The target is a DUF6894 domain-containing protein from Microvirga: MPRLFFHVRFDHHSRSRDELGLDFPDVETACAEAVRAAKDLRDEFVAQGQNLRDYVIEVENVSGELVFRLPFSELFDA

The starting antibody Fv, numbered sequentially along each chain, is: VH: EVQLQQSGPVLVKPGASVKISCKASGYLFKLKFQHWVRQSNGKSLEWIGRIFPQNGETSYKHNFKDKASLTVDKSSSTAYMELHSLTSEDSAVYYCARSLIRYWGQGTTLTVSS VL: QAVVTQESALTTSPGETVTLTCRSSTGTFATGNYVNWVQEKPDHLFTGLIAGTSKPLPGVPARFSGSLIGDKAALTITGAQTEDEAIYFCALAGEDMHVFGGGTKLTVL

Here is the predicted structure of the unmutated complex.
């Protein structure tokens, strides 16, 4: 079961780091859950009237290798 | 499927503090804002504040800044709200909500009575 | 602090179109403001319907829509159903602040 780390980047200089990580059955399941979390965050930020253009979810493995990157700009249906 | 399970009803005396819990099901609790809202009898809903669990950042409505303290335990997927210096005016049903407007807990009734 | 006002009660019939409104004392709804709509069914069952004034949340029936009409936010139910009988709250959204209206009790007869 891979352990994966779900970081959220709010701008070029900082990100909210996932220090604990989570174990998933596989990377595909983790990516699906990342998409679900991003859609929830999108709806939250829309409700708050926030601009999400620069926000990104970055999923890393235990080696710090980026396995999935999801820019919030790719989630808008506008 | 997302569920938010809140702790049970609380009866306390004026001046006490209380801590209400909200356990979330599912993955990725740490990436989901936890909001707190109350509904007083005869009043509309009042937003209290929110916390982003991954970094612990909080925002409070001004009138709740000294009343409420929001925390999380990421390992147990549980959000907490501590309410301080309670008065009868704080008697209400308190809700946690994830994604603010979509997923709400069942509510926790707080009664402050002498 | 803004005061958000809603109709206290409205009555409609199955199949009819009904519009609920939400007014702010500041008038901020008319200039790109963000309004959220939440449904309360019996036994404190809260569900979000509309975010950001007009965006239906996932899983919300297509009959629900949100818009601005003049200085008011509006929730429209096109073809109301008996299960839509509920209390509907609007909330004025700010970056870190939400102000709820008093709720509209919708009766479907």
């Amino acid at each position: 079961m891979p352990r994966l780390f779900f970081h959220v980047r709010f701008d070029h200089h900082s990100r909210s780091r996932d220090e604990l990580g989570l174990d998933f059955p596989d990377v595909e399941t983790a990516c699906a859950e990342a998409v679900r979390a991003a859609k929830d965050l999108r709806d939250e930020f829309v409700a708050q009237g926030q601009n999400l253009r620069d926000y990104v979810i970055e999923v890393e493995n235990v080696s710090g290798e980026l396995v999935f990157r999801l820019p919030f700009s790719e989630l808008f249906d506008a | 499927e997302v569920q938010l399970q809140q702790s049970g009803p609380v009866l306390v005396k004026p001046g006490a503090s209380v801590k209400i819990s909200c356990k979330a099901s599912g993955y990725l609790f740490k990436l989901k804002f936890q909001h707190w809202v109350r509904q007083s009898n005869g009043k509309s809903l009042e937003w209290i504040g929110r916390i982003f669990p991954q970094n612990g950042e909080t925002s409070y409505k001004h009138n709740f800044k000294d009343k409420a303290s929001l925390t999380v335990d990421k390992s147990s997927s549980t959000a907490y709200m501590e309410l301080h210096s309670l008065t009868s005016e704080d008697s209400a049903v308190y809700y946690c909500a994830r994604s603010l407007i979509r997923y709400w807990g069942q509510g926790t009734t707080l009664t402050v009575s002498s | 602090q803004a005061v958000v006002t809603q109709e206290s009660a409205l009555t409609t019939s199955p199949g009819e179109t009904v519009t609920l409104t939400c007014r702010s004392s500041t008038g901020t709804f008319a200039t790109g403001n963000y309004v959220n709509w939440v449904q309360e069914k019996p036994d404190h069952l809260f569900t979000g319907l509309i975010a950001g004034t007009s965006k239906p949340l996932p899983g919300v029936p297509a009959r629900f829509s949100g818009s601005l009409i003049g200085d008011k936010a509006a929730l429209t139910i096109t073809g109301a159903q008996t299960e839509d009988e509920a209390i509907y709250f609007c909330a004025l959204a700010g970056e870190d602040m939400h102000v709820f209206g008093g709720g509209t009790k919708l009766t479907v007869l």

All structures and binding outcomes here are predictions, with no affinity measurements behind them.

Trial 1 makes the swap L:Asn33→Tyr (L: marks the light chain, H: the heavy, and target residues have no prefix), and predicted affinity is lower. Neither side chain keeps up a contact with the target from this spot in CDR-L1, so the contacts don't explain the drop. The starting Fv remains the working design.

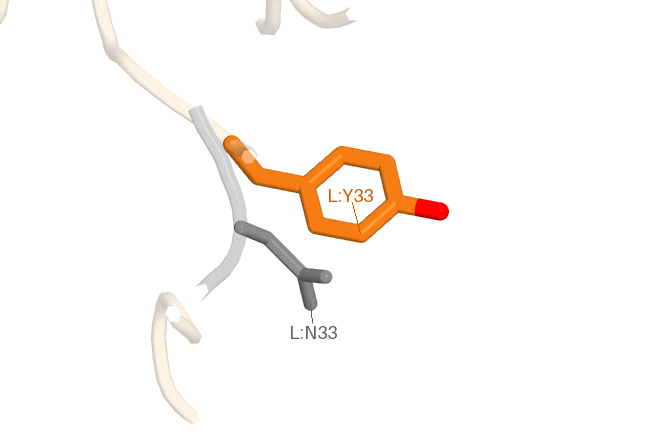
L:Asn33→Tyr is shown with the old side chain in gray and the new in orange, while target residues, blue in these close-ups, are too distant to be drawn. Only one of the repeated predictions is pictured each time, with dashes for its possible hydrogen bonds; the discussion ignores those that don't recur across predictions.

Trial 2 combines H:His35→Thr, L:Gly94→Arg and L:Glu95→Gln, and the result is much less likely to bind, by the model. H:His35 in CDR-H1 rests against Glu44 and hydrogen bonds to it, whereas the two CDR-L3 residues only graze the area around Gln48. The variant cannot be placed reliably on the target. A threonine too short to reach Glu44 is a plausible cause, but the swaps aren't separated, and none is kept.

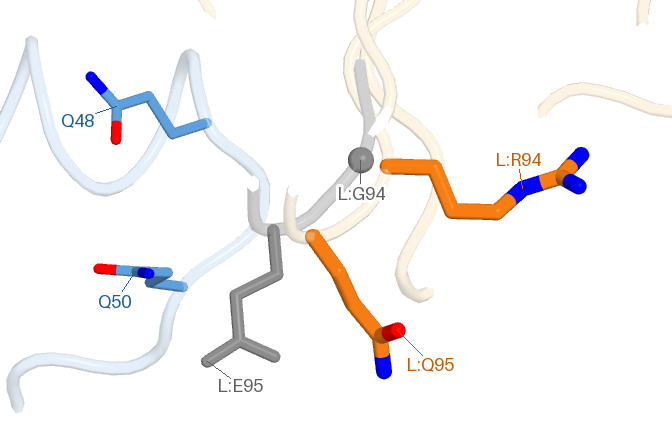
L:Glu95→Gln and L:Gly94→Arg appear with target Gln48 and Gln50.

Trial 3, H:Ser99→Gly, is computed to be unfavorable. This CDR-H3 serine brushes Asp40 and Glu44, and glycine brushes only Glu44. Elsewhere, H:Leu31 gains Phe6 and H:Leu100 settles against Glu44, while H:Leu28 loses Ala37. Glycine may loosen the loop, but these mixed shifts give no clear reason. The working design is unchanged.

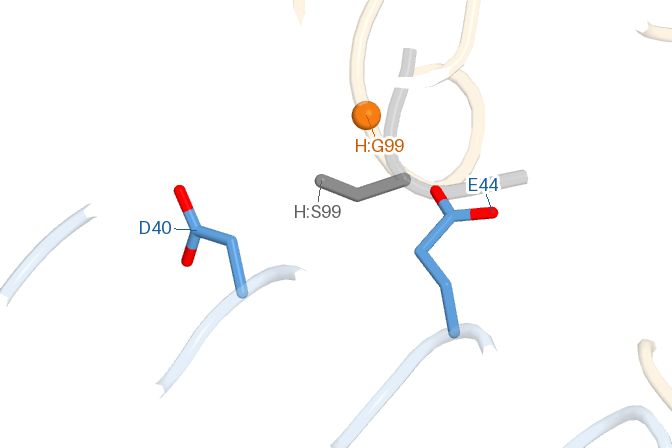
H:Ser99→Gly is shown beside target Asp40 and Glu44.

Trial 4 brings H:Leu31→Val, H:Arg50→Lys and H:Tyr103→His, and is expected to be a far weaker binder. In the working design, H:Leu31 of CDR-H1 makes hydrophobic contact with Val8 and Ala37, H:Arg50 of CDR-H2 hydrogen bonds to Gln48, and H:Tyr103 has no lasting contact. Shorter side chains at 31 and 50 could fall short of their partners, though there is no dependable structure to check that against. The set is dropped.

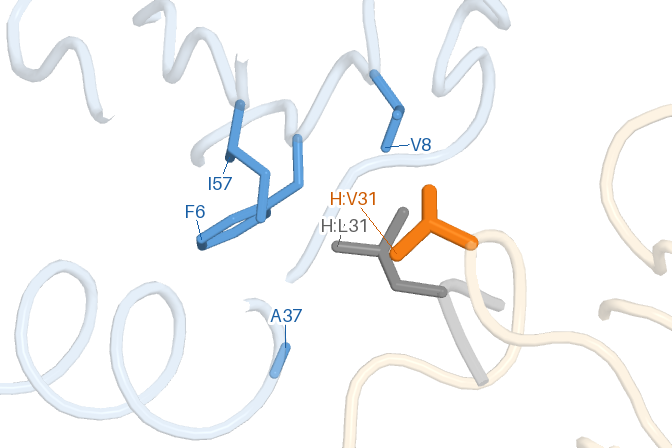
H:Leu31→Val is laid onto the earlier design's pose, with target Phe6, Val8, Ala37 and Ile57.

Trial 5 changes CDR-H2 with H:Arg50→Gln, H:Phe52→Val and H:Asn55→Gln, and predicted affinity falls. Glutamine at 50 preserves the hydrogen bond to Gln48. Valine at 52 gives up the ring's contact with Phe10, which H:Gln55 now touches instead, and H:Gln54 slips off Asp18. My reading is that a polar amide is a poor stand-in for an aromatic ring on this hydrophobic surface. Nothing carries forward.

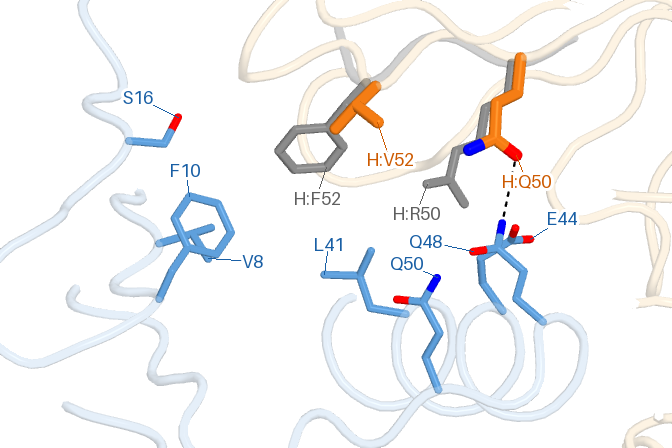
H:Arg50→Gln and H:Phe52→Val are drawn with target residues including Phe10, Leu41 and Gln48.

Trial 6 makes H:Lys32→Gln, H:Gln54→His and H:Ser99→Gly, and predicted affinity is much higher. At 54 in CDR-H2, glutamine hydrogen bonds to the backbones of Phe6 and Ser16 and touches Asp18. Histidine also bonds to the Phe6 backbone and to Ser16, while nestling among His7, Val8, Ser16, Arg17 and Asp18. At 32 in CDR-H1, a salt bridge to Asp40 gives way to a hydrogen bond with the Ala37 backbone, and H:Arg98 takes over Asp40. H:Gly99 only grazes Glu44, and H:Tyr27 lets go of Phe24 and Glu33.

A compact ring that both packs and hydrogen bonds is an attractive explanation, but the gain belongs to the set, which includes a glycine swap computed to be unfavorable alone. All three enter the working design.

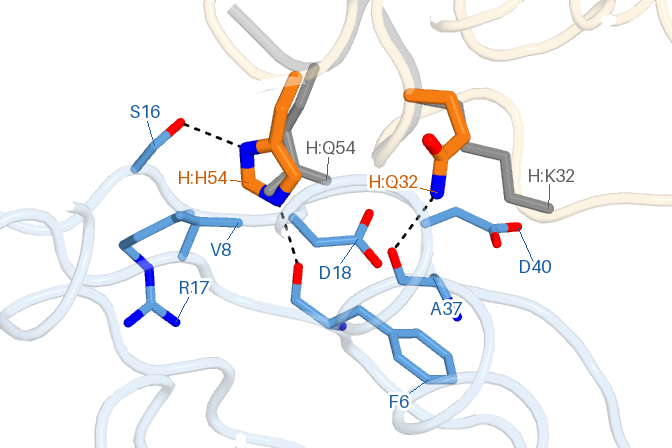
H:Gln54→His and H:Lys32→Gln appear with target residues including Phe6, Ser16, Asp18, Ala37 and Asp40.

Trial 7, L:Tyr34→Val, is more likely to bind, by the model. The CDR-L1 tyrosine lies against Ala47 and Gly49, and valine retains only Gly49. The gains are in the heavy chain: H:His35 closes onto Glu44, and H:Leu100 touches Ala47 and hydrogen bonds to Glu44 through its backbone. Removing bulk may let this target helix seat more snugly. The valine is kept.

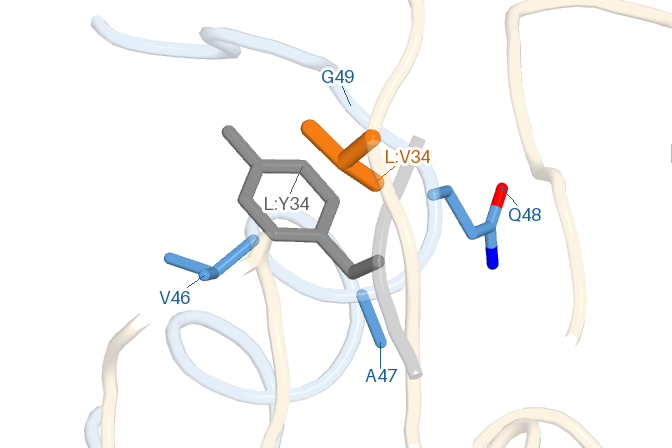
L:Tyr34→Val is shown with target Val46, Ala47, Gln48 and Gly49.

Trial 8, H:His54→Phe, is computed to be strongly unfavorable. Phenylalanine still lies among His7, Val8, Ser16 and Arg17, but loses the Asp18 contact and the hydrogen bonds to Phe6 and Ser16. Renewed packing by H:Tyr27 and H:Leu28 doesn't compensate. Because this swap comes alone, it is good evidence that a ring is not enough here, and that the site probably needs histidine's polar nitrogens too. Histidine stays.

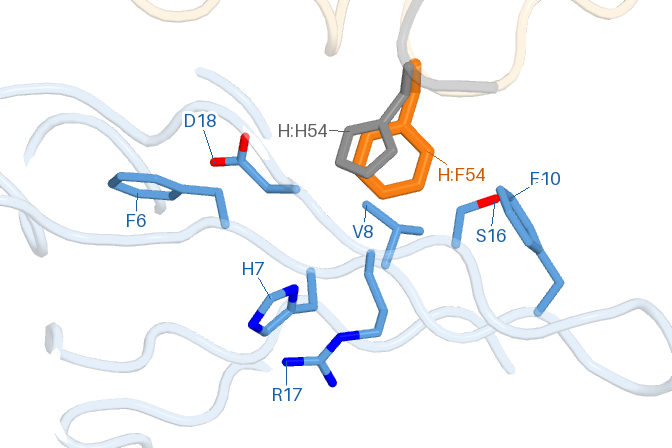
H:His54→Phe is drawn with target residues including Phe6, His7, Val8, Ser16 and Arg17.

Trial 9 combines H:His54→Tyr, H:Arg98→Asn and L:Asn36→Val, and predicted affinity is far lower. The swaps remove the histidine's network, the CDR-H3 arginine's salt bridge to Asp40, and the CDR-L1 asparagine's hydrogen bond to the Ala47 backbone. No trustworthy binding mode emerges, so the new contacts are unknown. Any of these polar losses could contribute, and the working design stands.

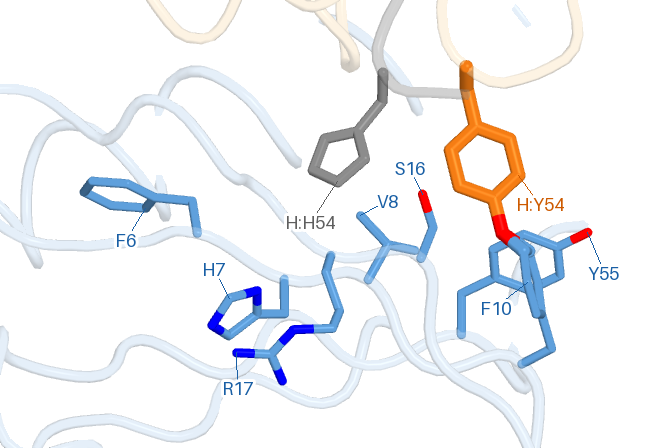
H:His54→Tyr appears with target residues including Phe6, Val8, Phe10, Ser16 and Tyr55.

Trial 10, H:Leu28→Ile, leaves predicted affinity about the same. Both isomers touch Phe6 and Glu33 from CDR-H1, and isoleucine also reaches Leu22. This largely hydrophobic patch seems to accept either branching pattern, and the added contact brings no evident benefit. Leucine is retained.

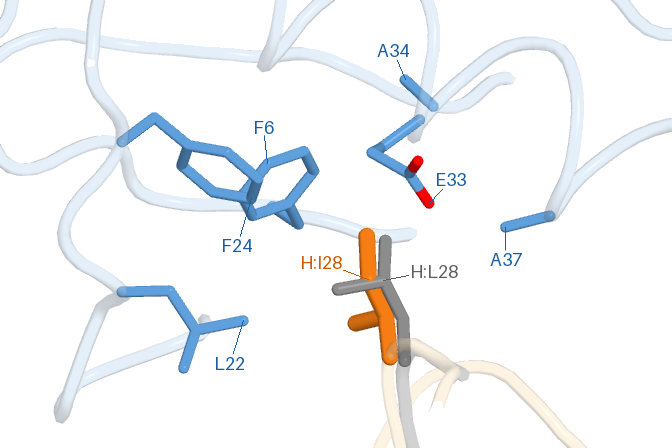
H:Leu28→Ile is shown with target residues including Phe6, Leu22, Phe24 and Glu33.

Trial 11 makes H:Gln32→Thr, H:Gly99→His and L:Ala51→Phe, giving what is expected to be a weaker binder. Threonine loses the glutamine's hold on Ala37 and Asp40. H:His99 hydrogen bonds to Asp40 and, through its backbone, to Glu44, while the framework phenylalanine extends alanine's Ala47 contact to Asp43 and Val46. Meanwhile, H:Arg98 and H:Arg102 lose their salt bridges to Asp40, and H:His35 eases off Glu44. The larger side chains may be displacing better interactions than they add. The swaps are discarded.

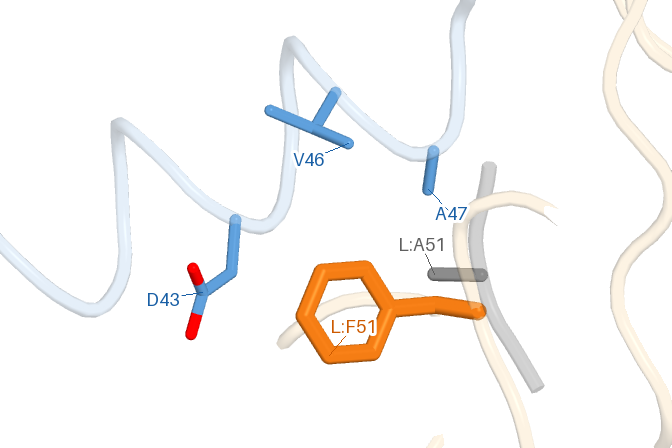
L:Ala51→Phe is drawn beside target Asp43, Val46 and Ala47.

Trial 12, with H:His54→Gln, H:Arg102→Lys and L:Glu95→Lys, is less likely to bind, by the model. Glutamine keeps the bond to the Phe6 backbone and still touches Arg17 and Asp18, but loses His7, Val8 and Ser16. In CDR-H3, arginine pairs with Asp40 and Asp43, and lysine holds neither despite its equal charge, perhaps because it lacks the broad guanidinium group. L:Lys95 reaches Gln50, where glutamate only skims Gln48. The heavy-chain losses look the likelier cause, and nothing is adopted.

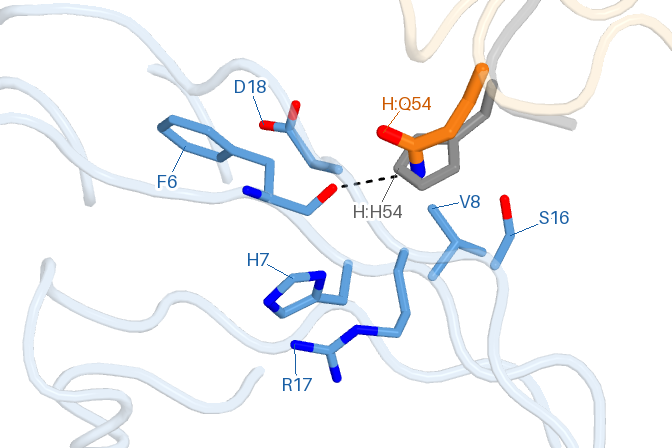
H:His54→Gln appears with target Phe6, His7, Val8, Ser16, Arg17 and Asp18.

Trial 13 introduces H:Leu28→Arg, H:His54→Asp and L:Ala51→Arg, and is computed to be highly unfavorable. The complex is too uncertain to read contacts from, so only the old ones offer clues. Arginines replace nonpolar residues that touch Phe6 and Glu33 at one site and Ala47 at the other, and aspartate would put a negative charge near Asp18. Buried charge, crowding and repulsion are all possible. The working design is left alone.

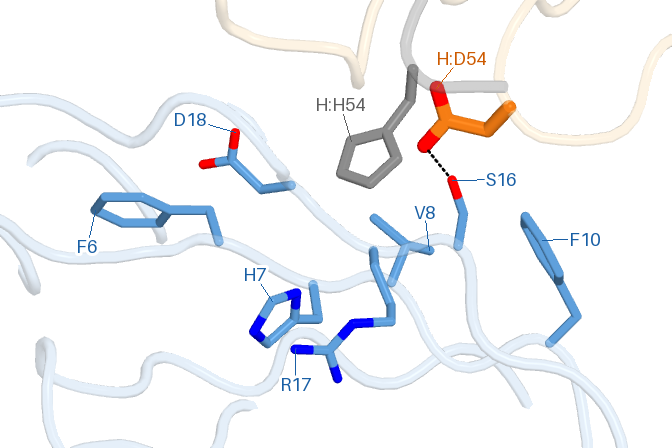
H:His54→Asp is shown with target residues including Phe6, Ser16, Arg17 and Asp18.

Trial 14, L:Pro56→Arg, is computed to be roughly neutral. Neither residue engages the target steadily from this CDR-L2 position, which fits such a large chemical change having so little effect. Proline stays.

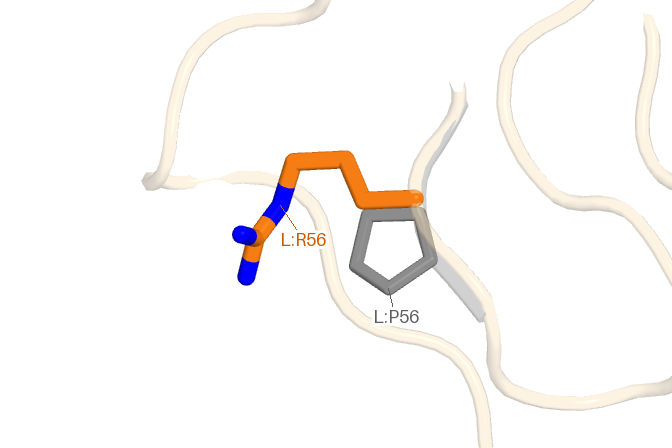
L:Pro56→Arg is shown with no target residue near enough to draw.

Trial 15 makes L:Val35→Ala, L:Leu57→Val and L:Asp96→Asn, and is expected to be a stronger binder. There is one swap in each light-chain CDR, and none of the new residues has a lasting target contact. Of the old ones, only L:Leu57 even brushes the target, at Asp43. Elsewhere, H:Leu28 gains Ala37, H:Phe33 gains Gln48 and H:Leu100 gains Asp43, while H:Phe52 leaves Phe10, L:Val34 leaves Gly49 and H:Arg98 loses its Asp40 salt bridge. The benefit appears indirect, perhaps through loop positioning, and can't be assigned to one swap. All three join the working design.

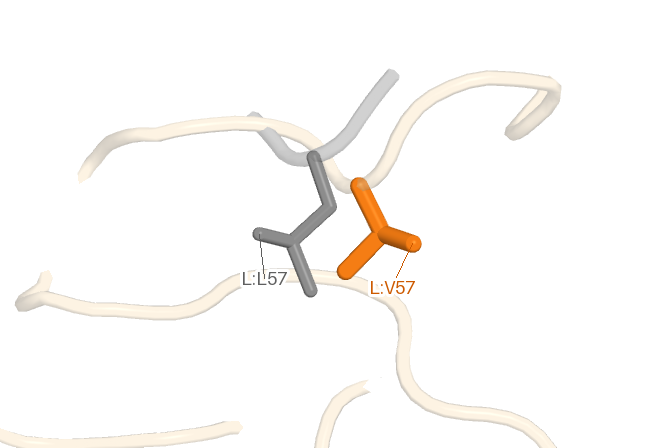
L:Leu57→Val is shown with the old binder laid onto the new pose and no target residue within drawing range.

Trial 16 combines H:Lys30→Ala, H:Phe52→Trp and H:His54→Val, and predicted affinity drops sharply. Alanine removes the CDR-H1 salt bridge to Asp18. Tryptophan keeps the phenylalanine's contacts with Leu41 and Phe45 and adds Tyr55. Valine touches Val8 and Phe10 and retains a backbone hydrogen bond to Ser16, but the histidine's other bonds to Phe6 and Ser16 are gone, and H:Leu31 loses Phe6 and Ala37. Stripping polar partners from the region around Asp18 probably outweighs anything the larger ring offers. The set is dropped.

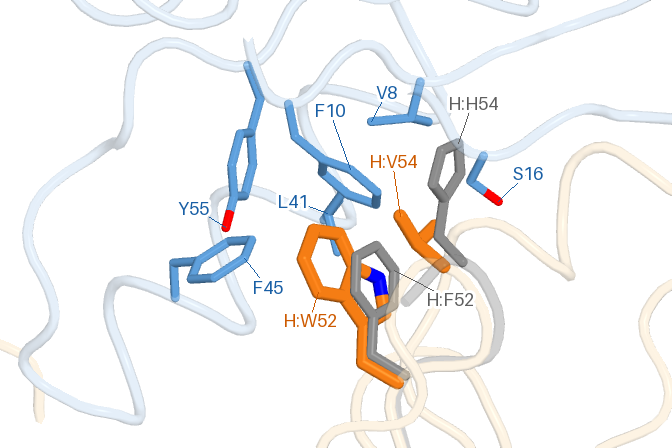
H:His54→Val and H:Phe52→Trp are shown, old binder laid onto the new pose, with target Val8, Phe10, Ser16, Leu41, Phe45 and Tyr55.

Trial 17, with H:His54→Gln, H:Arg102→Ser and L:Val34→Tyr, is much less likely to bind, by the model. Glutamine holds on to Val8 and Ser16 but not to Phe6, His7, Arg17 or Asp18. Serine cannot replace the arginine's salt bridges to Asp40 and Asp43, and L:Lys55 also loses its bridge to Asp77. Tyrosine adds Val46 to valine's Ala47 contact and H:Arg98 regains Asp40, yet these apparently count for less than the losses. None of the swaps is kept.

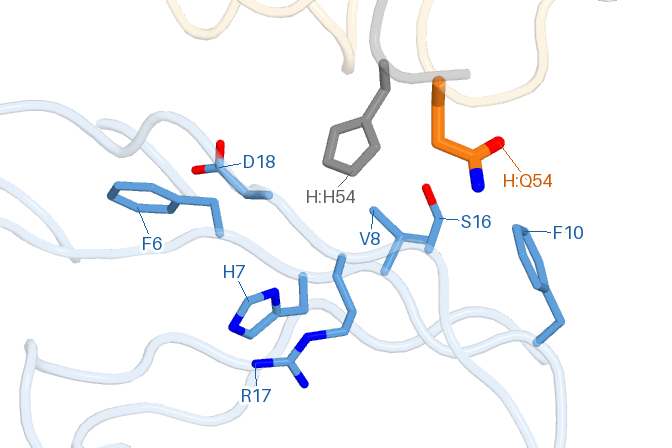
H:His54→Gln is drawn with target residues including Phe6, Val8, Phe10, Ser16 and Asp18.

The best design overall comes from trial 15, with a predicted affinity far higher than the start's and a confidently modelled interface. It carries H:Lys32→Gln, H:Gln54→His, H:Ser99→Gly, L:Tyr34→Val, L:Val35→Ala, L:Leu57→Val and L:Asp96→Asn.

Its sequence is: VH: EVQLQQSGPVLVKPGASVKISCKASGYLFKLQFQHWVRQSNGKSLEWIGRIFPHNGETSYKHNFKDKASLTVDKSSSTAYMELHSLTSEDSAVYYCARGLIRYWGQGTTLTVSS VL: QAVVTQESALTTSPGETVTLTCRSSTGTFATGNVANWVQEKPDHLFTGLIAGTSKPVPGVPARFSGSLIGDKAALTITGAQTEDEAIYFCALAGENMHVFGGGTKLTVL

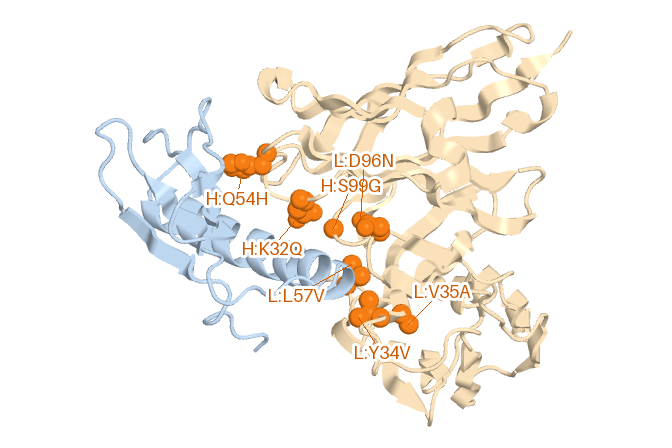
The whole final complex has the target in pale blue and the binder in pale orange, with side chains that differ from the start as orange spheres.

Against this target, the predictions most clearly favor histidine at H:54, a small polar ring that hydrogen bonds to the Phe6 backbone and Ser16 while fitting among His7, Val8, Arg17 and Asp18. Every variant that replaces it is predicted to be weaker, although only phenylalanine is tested alone. Nearby, H:Lys30 supplies a positive partner for Asp18.

The favored designs cover the hydrophobic surface with aliphatic side chains at H:28 and H:31, against Phe6 and Ala37, and aromatic ones at H:33 and H:52, against Leu41 and Phe45. Leucine and isoleucine do about equally well at H:28. The acidic helix is met by H:Arg102 at Asp40 and Asp43, by L:Lys55 at Asp43, and by hydrogen bonds to Glu44 from H:His35 and the H:Leu100 backbone. Most of these assignments rest on modelled contacts and grouped swaps. At L:34, beside Ala47, a single swap shows a predicted preference for valine over tyrosine.

The predictions argue against a nonpolar or acidic residue at H:54, against shrinking or charging the hydrophobic contact residues, and against bulk that disturbs the pairing with Asp40. They also favor judging a swap by the whole interface, since a side chain that touches less of the target can still give a higher predicted affinity.